Side chains at the interface of a minibinder for archease

The starting design was a helical minibinder of 70 residues that rested its first and third helices against the protein archease, mainly along one target helix. All structures and outcomes described here were computed, and no binding was tested in the laboratory.

Target sequence: MPYRLLDHTADLAIEVEAEDLEGLFVEAARAMFNEIVGDLGSVRPAEERKFELREDTLEDLLVSWLSELLFLFDVEKMLFSEFEVEIEDGTLRGRARGEKYDRERHELRTGIKSVTYHMLEIRRSEDRYKVTVVFDI

Starting binder sequence: SLEFFQLMRKLVVIFANGGDEEEARRVVREIWRRFGDSITEEDLKKFYRRYEKYLKMDEKEFLEFLERAR

Predicted starting complex, target first:
Amino acid sequence: MPYRLLDHTADLAIEVEAEDLEGLFVEAARAMFNEIVGDLGSVRPAEERKFELREDTLEDLLVSWLSELLFLFDVEKMLFSEFEVEIEDGTLRGRARGEKYDRERHELRTGIKSVTYHMLEIRRSEDRYKVTVVFDI
Amino acid sequence: SLEFFQLMRKLVVIFANGGDEEEARRVVREIWRRFGDSITEEDLKKFYRRYEKYLKMDEKEFLEFLERAR
């Protein structure tokens, strides 16, 4: 039987690690936006957005966190460069600071369509947390 | 579920960006296909009120769009 090689959208995978869960969530957000804009240094932390999210698992909470940030980029054109996260009892309280996309100062690199659950697992080894996040692009 | 919420927000993104009606209809069909047995009209109204500033239509228009694409 004949077959065809099909084109498909490439995925983007990032791996982050940190000494605590809050740091892991911060580093994941920084990595996501560094792929979106290419140079986080070009994003001024002028406007703040606040988040309160609750999920049953840490993996769901991470997807929810990154998905909220991505949503604000998609509908308000907000690029974020500074992040603060507090996690207690399945509740995340977050802050992100950035500015609206400005084509004179920002060069967008990667269009992220969504945050996926593909092989998503937060691992703890010794004193480190680590996770791989796969984005649909 | 989180997947339902993400699909509904994908619809919001489409409309917020002056979106392609055919793409919006495909998303609505997927929402009905996957979650239609669990969606209530009250759920849809709550969703509309939360995101109305991005949707650029009134509640009646939104609900009618969802039904027509079913």

At the beginning of the binder's first helix, L2 lay against target V63 and Y117. Further along, Q6 hydrogen-bonded to target S67, and R9 formed a salt bridge with target E68. Binder R9, V12, V13, Y51 and Y54 surrounded the ring of target F71, while V13, A16 and Y54 covered target V75. Binder N17 and Y54 added hydrogen bonds around this hydrophobic patch.

The first variant was N17E/R26E/R29E. Binder N17 had hydrogen-bonded to target K77 and the backbone of target D74, while both arginines, in the second helix, had no lasting target contact. The combination was predicted to be harmful, and the starting sequence remained the working design. The new glutamate only grazed D74 and K77, although binder L2 picked up target S64. A carboxylate cannot donate a hydrogen bond as an amide does, which may have mattered, as may the binder's more negative charge.

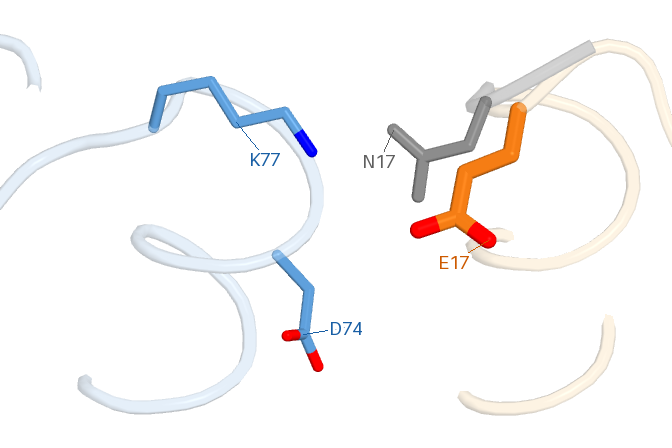
N17E is shown beside target D74 and K77, with the old side chain in gray, the new one in orange and target residues in blue. Dashes in these pictures mark polar contacts in a single prediction; some don't hold up in repeat predictions, and the text doesn't count them.

R9A/Y54M replaced the arginine that touched target E68 and F71, and the tyrosine that lay against target F71, V75 and E76, hydrogen-bonding to the last. Affinity was expected to fall sharply. No reliable binding arrangement emerged, perhaps because alanine cannot form a salt bridge and methionine lacks tyrosine's ring and hydroxyl.

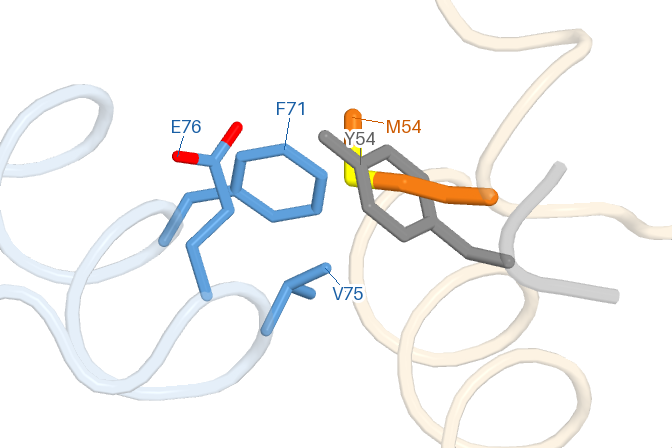
Y54M is shown with target F71, V75 and E76.

L2I/Q6K altered the leucine against target V63 and Y117 and the glutamine bonded to target S67. The pair was predicted to be harmless but no improvement, and was not kept. Isoleucine retained only Y117, and lysine merely brushed target S114. Binder R9 gained a hydrogen bond to the backbone of S67, possibly offsetting the losses.

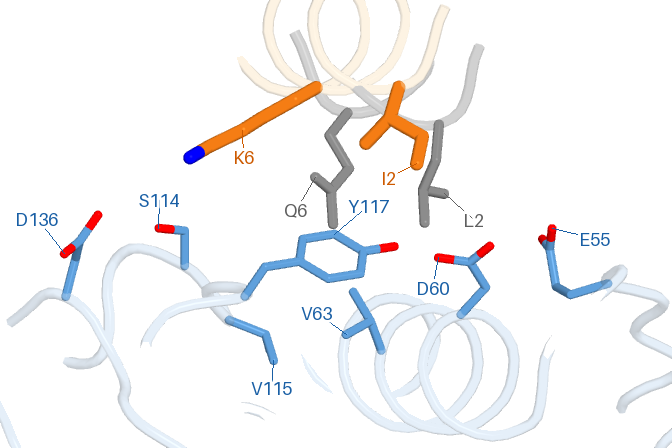
L2I and Q6K are shown amid target residues including V63, S114, V115 and Y117.

Q6E/V13D/A69V changed the same glutamine, the valine against target F71, D74 and V75, and a fourth-helix alanine with no regular target partner. A large reduction in affinity was expected. The binder could not be placed with confidence. Aspartate at position 13 was a plausible cause, since it would put a negative charge against hydrophobic groups and beside D74, but its effect was not isolated.

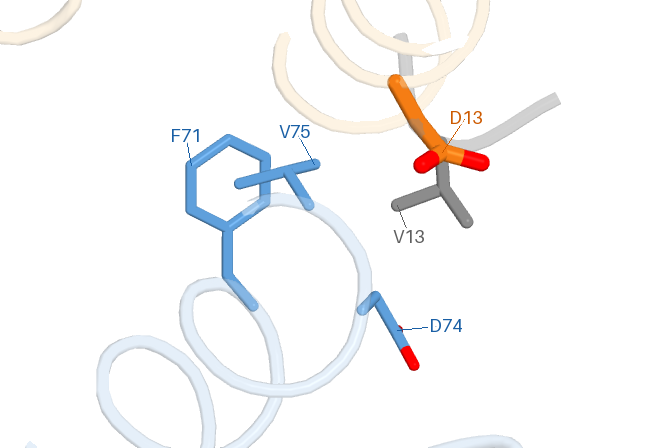
V13D is shown with target F71, D74 and V75.

In V13L/K53E, that valine became leucine, and a third-helix lysine that skimmed target E76 became glutamate. This variant was predicted to be very harmful, and its position on the target was uncertain. Leucine is hydrophobic but may have been too long for the space, while the new glutamate may have been repelled by E76.

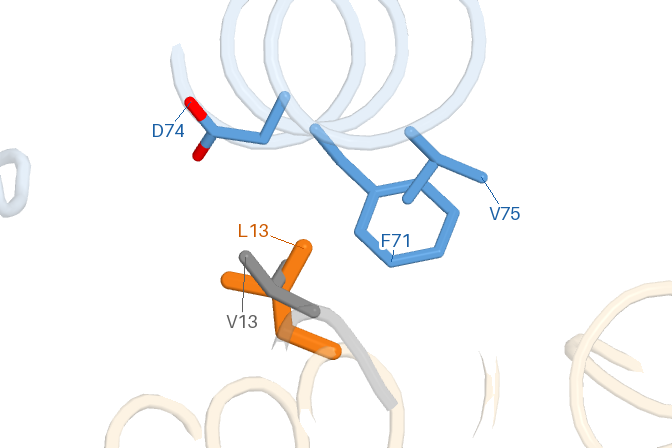
V13L is shown with target F71, D74 and V75.

V13D/Y54I replaced two binder residues that both touched target F71 and V75. It was expected to reduce affinity severely. Again no dependable complex was obtained. A buried charge and the loss of an aromatic ring could each have disrupted the covering of this patch.

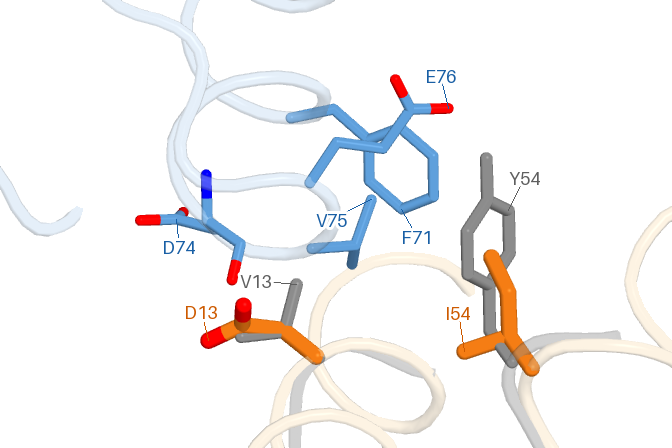
Y54I and V13D are shown near target F71, D74, V75 and E76, with the variant superimposed on the working design's pose.

L2V/D58T shortened the leucine against target V63 and Y117 and replaced a loop aspartate that had no persistent target contact. The pair was predicted to be helpful and became the working design. Valine kept both partners and also reached target E55 and D60. Elsewhere, binder E3 settled against Y117, Q6 hydrogen-bonded to the backbone of target V115, and Y51 hydrogen-bonded to target E68. The shorter side chain may have let the helix sit closer than leucine or isoleucine had, though T58 could have contributed without contacting the target.

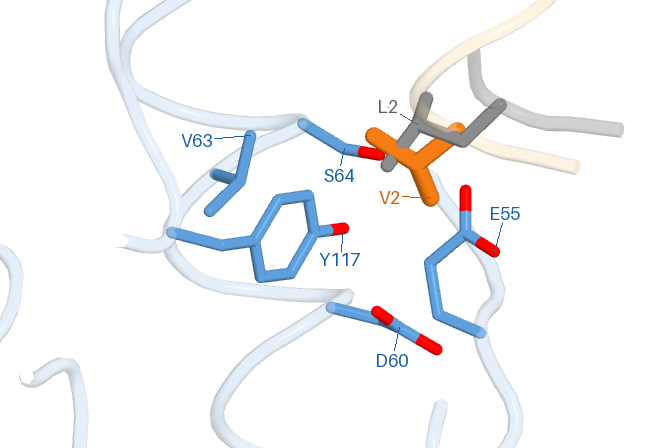
L2V is shown with target E55, D60, V63, S64 and Y117.

R9F/A16F/Y54E changed the arginine against target E68 and F71, the alanine against target V75, and the tyrosine spanning target F71, V75 and E76. The prediction was a steep loss of affinity, with no well-defined pose. Phenylalanine could not replace the arginine's charge and may have crowded the alanine's small site, while glutamate would have faced the like charge of E76.

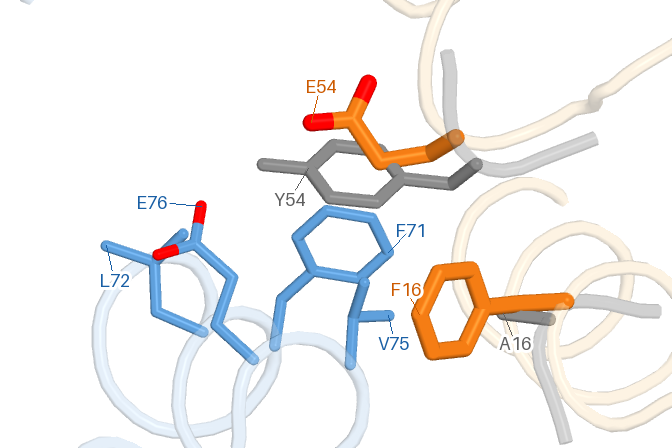
Y54E and A16F are shown with target F71, L72, V75 and E76.

M8G/F47V reduced the size of residues in the first and third helices, neither of which consistently touched the target. These substitutions were expected to enhance affinity and were carried forward. The new residues also stayed clear of the target, but binder R9 now rested on target S67 and Y51 on target E68. A small shift between the binder's helices was one possible explanation, although the contacts did not establish a cause, and glycine usually destabilizes a helix.

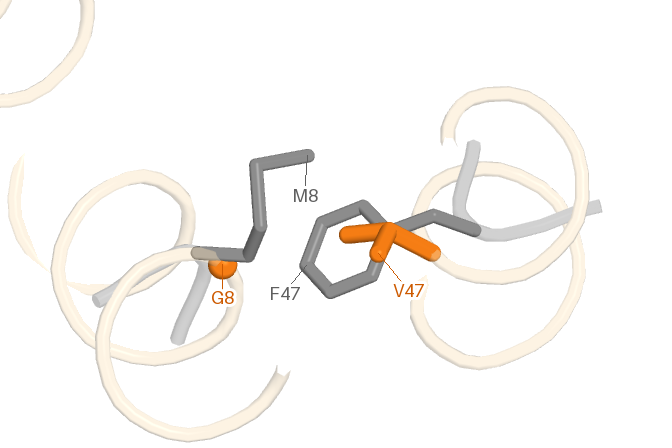
M8G and F47V are shown, with no target residue near enough to be drawn.

A16P/R50A replaced the alanine against target V75 and a third-helix arginine that, in the working design, formed a salt bridge with target E68. Together they were predicted to be highly harmful. The binder found no convincing placement. Proline this far into a helix would probably break its backbone hydrogen bonding, and alanine could not pair with E68.

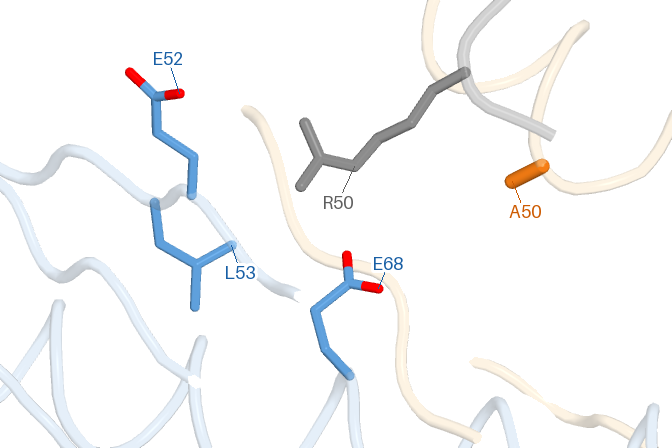
R50A is shown near target E52, L53 and E68, with the variant overlaid on the working design's pose.

E3F/R50K/K53L altered the glutamate against target Y117, the arginine paired with target E68, and the lysine just within reach of target E76. Expected affinity dropped greatly. Yet phenylalanine still touched Y117, and the new lysine kept the salt bridge. Leucine had no stable target contact, and binder Q6 lost its hydrogen bond to target S67. These modest changes did not readily account for so large a drop.

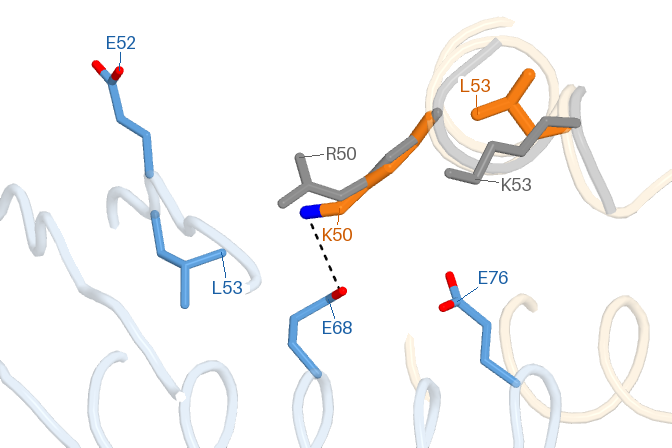
R50K and K53L are shown with target E52, L53, E68 and E76.

V2Q/E3P/R9Y changed the valine among target E55, D60, V63 and Y117, the glutamate against Y117, and the arginine touching target S67, E68 and F71. The set was predicted to be very harmful and gave no trustworthy pose. Losing the compact valine or the arginine's charge could have been responsible, but the three effects could not be separated.

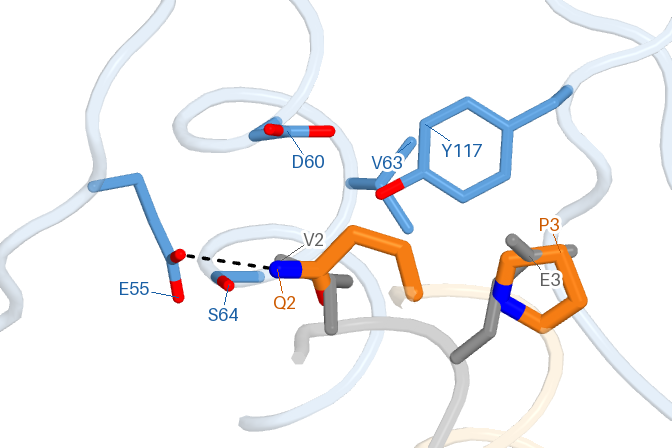
V2Q and E3P are shown with target E55, D60, V63, S64 and Y117.

R9I/Y54L put aliphatic side chains in place of the arginine paired with target E68 and the tyrosine bonded to target E76, both also neighbors of target F71. This was expected to reduce affinity by a wide margin. Both new residues touched F71, and leucine kept target V75, but the salt bridge and hydrogen bond vanished, as did binder Y51's packing against E68. Hydrophobic contact alone apparently could not replace side chains that also engaged the surrounding acids.

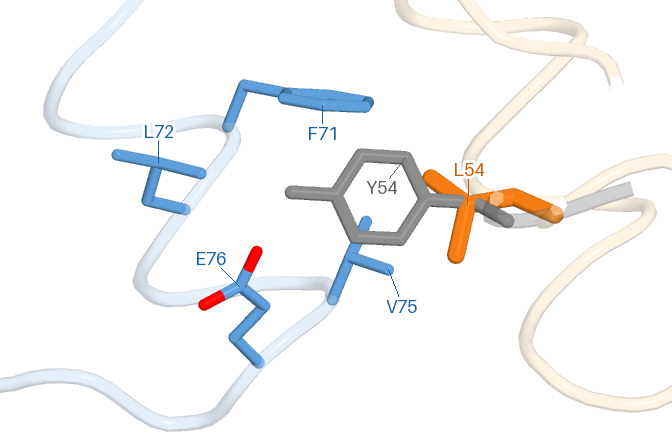
Y54L is shown with target F71, L72, V75 and E76.

E3D/Q6M/K53R replaced the glutamate against target Y117, the glutamine bonded to target S67 and the V115 backbone, and the lysine near target E76. The variant was predicted to be harmful. Aspartate scarcely reached Y117, methionine made only glancing contacts, arginine had no steady partner, and binder R9 slipped off S67. The start of the first helix had probably loosened, with one side chain shortened and another unable to make the amide's hydrogen bonds.

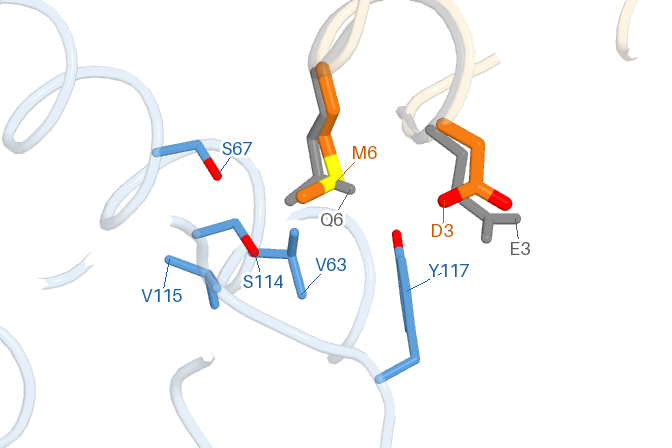
Q6M and E3D are shown with target V63, S67, S114, V115 and Y117.

Y51F/Y54P changed both interface tyrosines of the third helix, the first touching target E68 and F71 and the second target F71, V75 and E76. A major loss of affinity was expected. Phenylalanine retained only F71 and proline only V75, although binder R9 gained packing against E68. Losing the hydrogen bonds to both glutamates was a likely factor, and proline may also have distorted the helix.

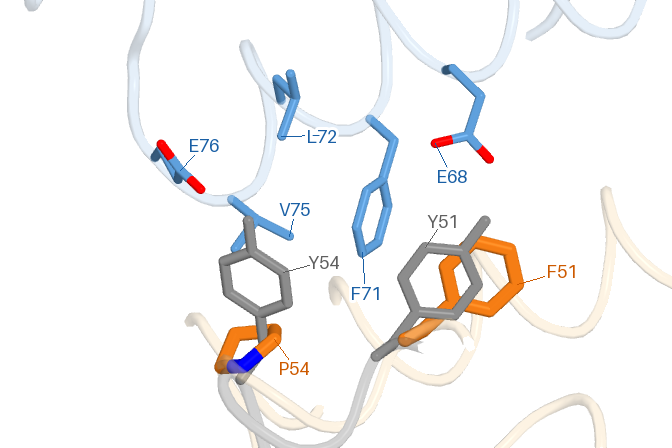
Y54P and Y51F are shown with target E68, F71, L72, V75 and E76.

E3H/Y51R replaced the glutamate against target Y117 and the tyrosine that hydrogen-bonded to target E68 beside F71. The pair was predicted to reduce affinity. Histidine kept Y117, and the new arginine touched F71 and formed a salt bridge with E68, but binder R50 lost its own. The adjacent arginines seemed to compete for the same carboxylate, so one salt bridge simply displaced another.

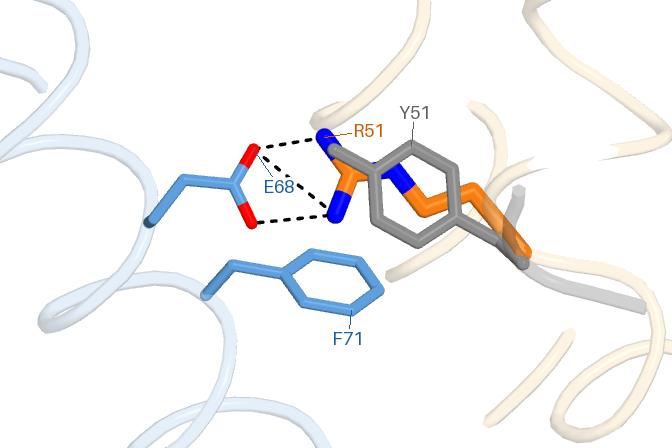
Y51R is shown with target E68 and F71.

R9M/V12K altered the arginine paired with target E68 and a first-helix valine, both lying against target F71. It was predicted to be strongly harmful, and the binding arrangement was left unresolved. Methionine preserved a long side chain without the charge, while lysine probably brought a charge into a place better suited to a small hydrophobic group.

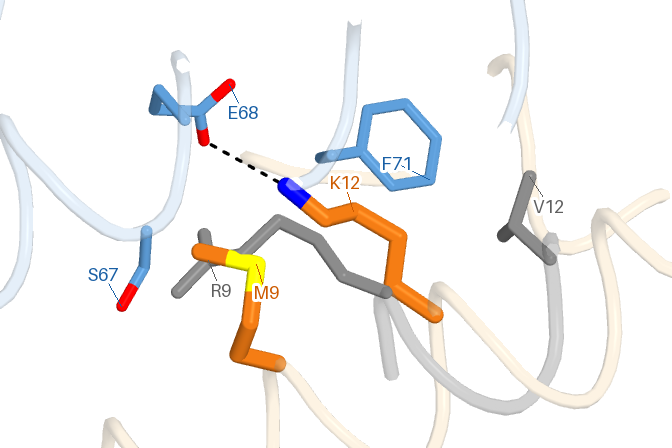
R9M and V12K are shown with target S67, E68 and F71.

E3P/D20S/V28A changed the glutamate against target Y117, along with a loop aspartate and a second-helix valine that had no sustained target contacts. The substitutions were expected to enhance affinity and entered the working design. Proline kept the Y117 contact, the other two stayed away from the target, and binder R9 no longer rested on target S67. Proline is well tolerated in a helix's first turn, and its ring may have suited the tyrosine, though it could not be credited alone. The result suggested that proline had not been the main problem in V2Q/E3P/R9Y.

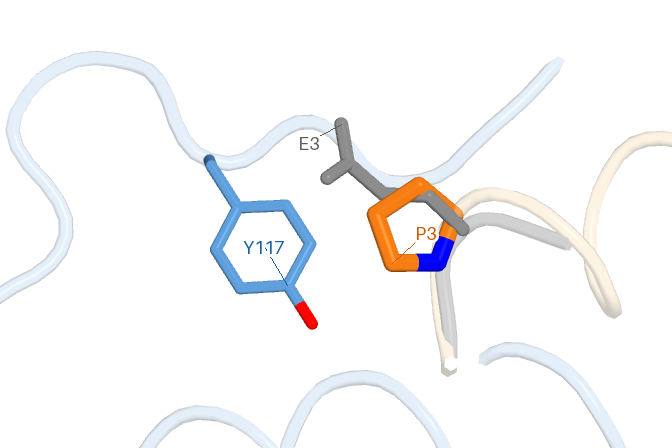
E3P is shown with target Y117.

The best design overall therefore carried L2V/E3P/M8G/D20S/V28A/F47V/D58T. It was predicted to bind far better than the starting design, with a confidently modelled interface.

Final binder sequence: SVPFFQLGRKLVVIFANGGSEEEARRVAREIWRRFGDSITEEDLKKVYRRYEKYLKMTEKEFLEFLERAR

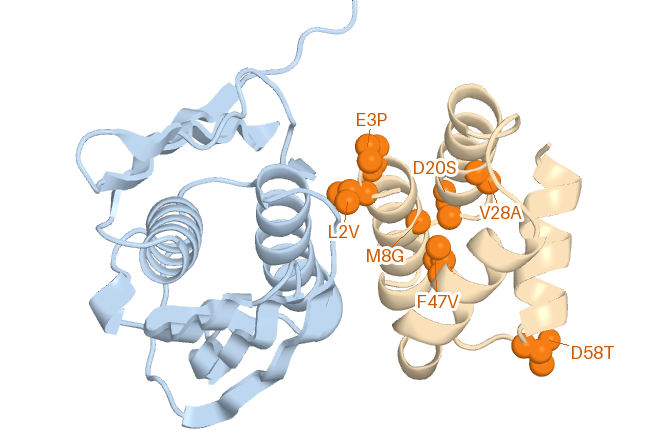
The final complex is shown with the target in pale blue, the binder in pale orange and the side chains that differ from the start as orange spheres.

For this target, the predictions favored a close covering of its F71 and V75 by small hydrophobic binder residues, V12, V13 and A16, together with the rings of Y51 and Y54. Around that patch they favored polar partners: arginines at binder positions 9 and 50 and the Y51 hydroxyl for target E68, the Y54 hydroxyl for target E76, and N17 for the backbone of target D74. At the other end of the site, the preferred design had a compact valine at position 2 by target V63, proline at position 3 against target Y117, and glutamine at position 6 bonding to target S67 and V115, although lysine there had been tolerated in one variant.

The predictions disfavored variants that added charge or bulk at binder positions 12, 13 and 16, placed proline well inside a helix, or replaced R9, R50 or either interface tyrosine. Since substitutions were always made in groups, these preferences were inferred from combinations, with the most repeated support for keeping R9, V13 and Y54.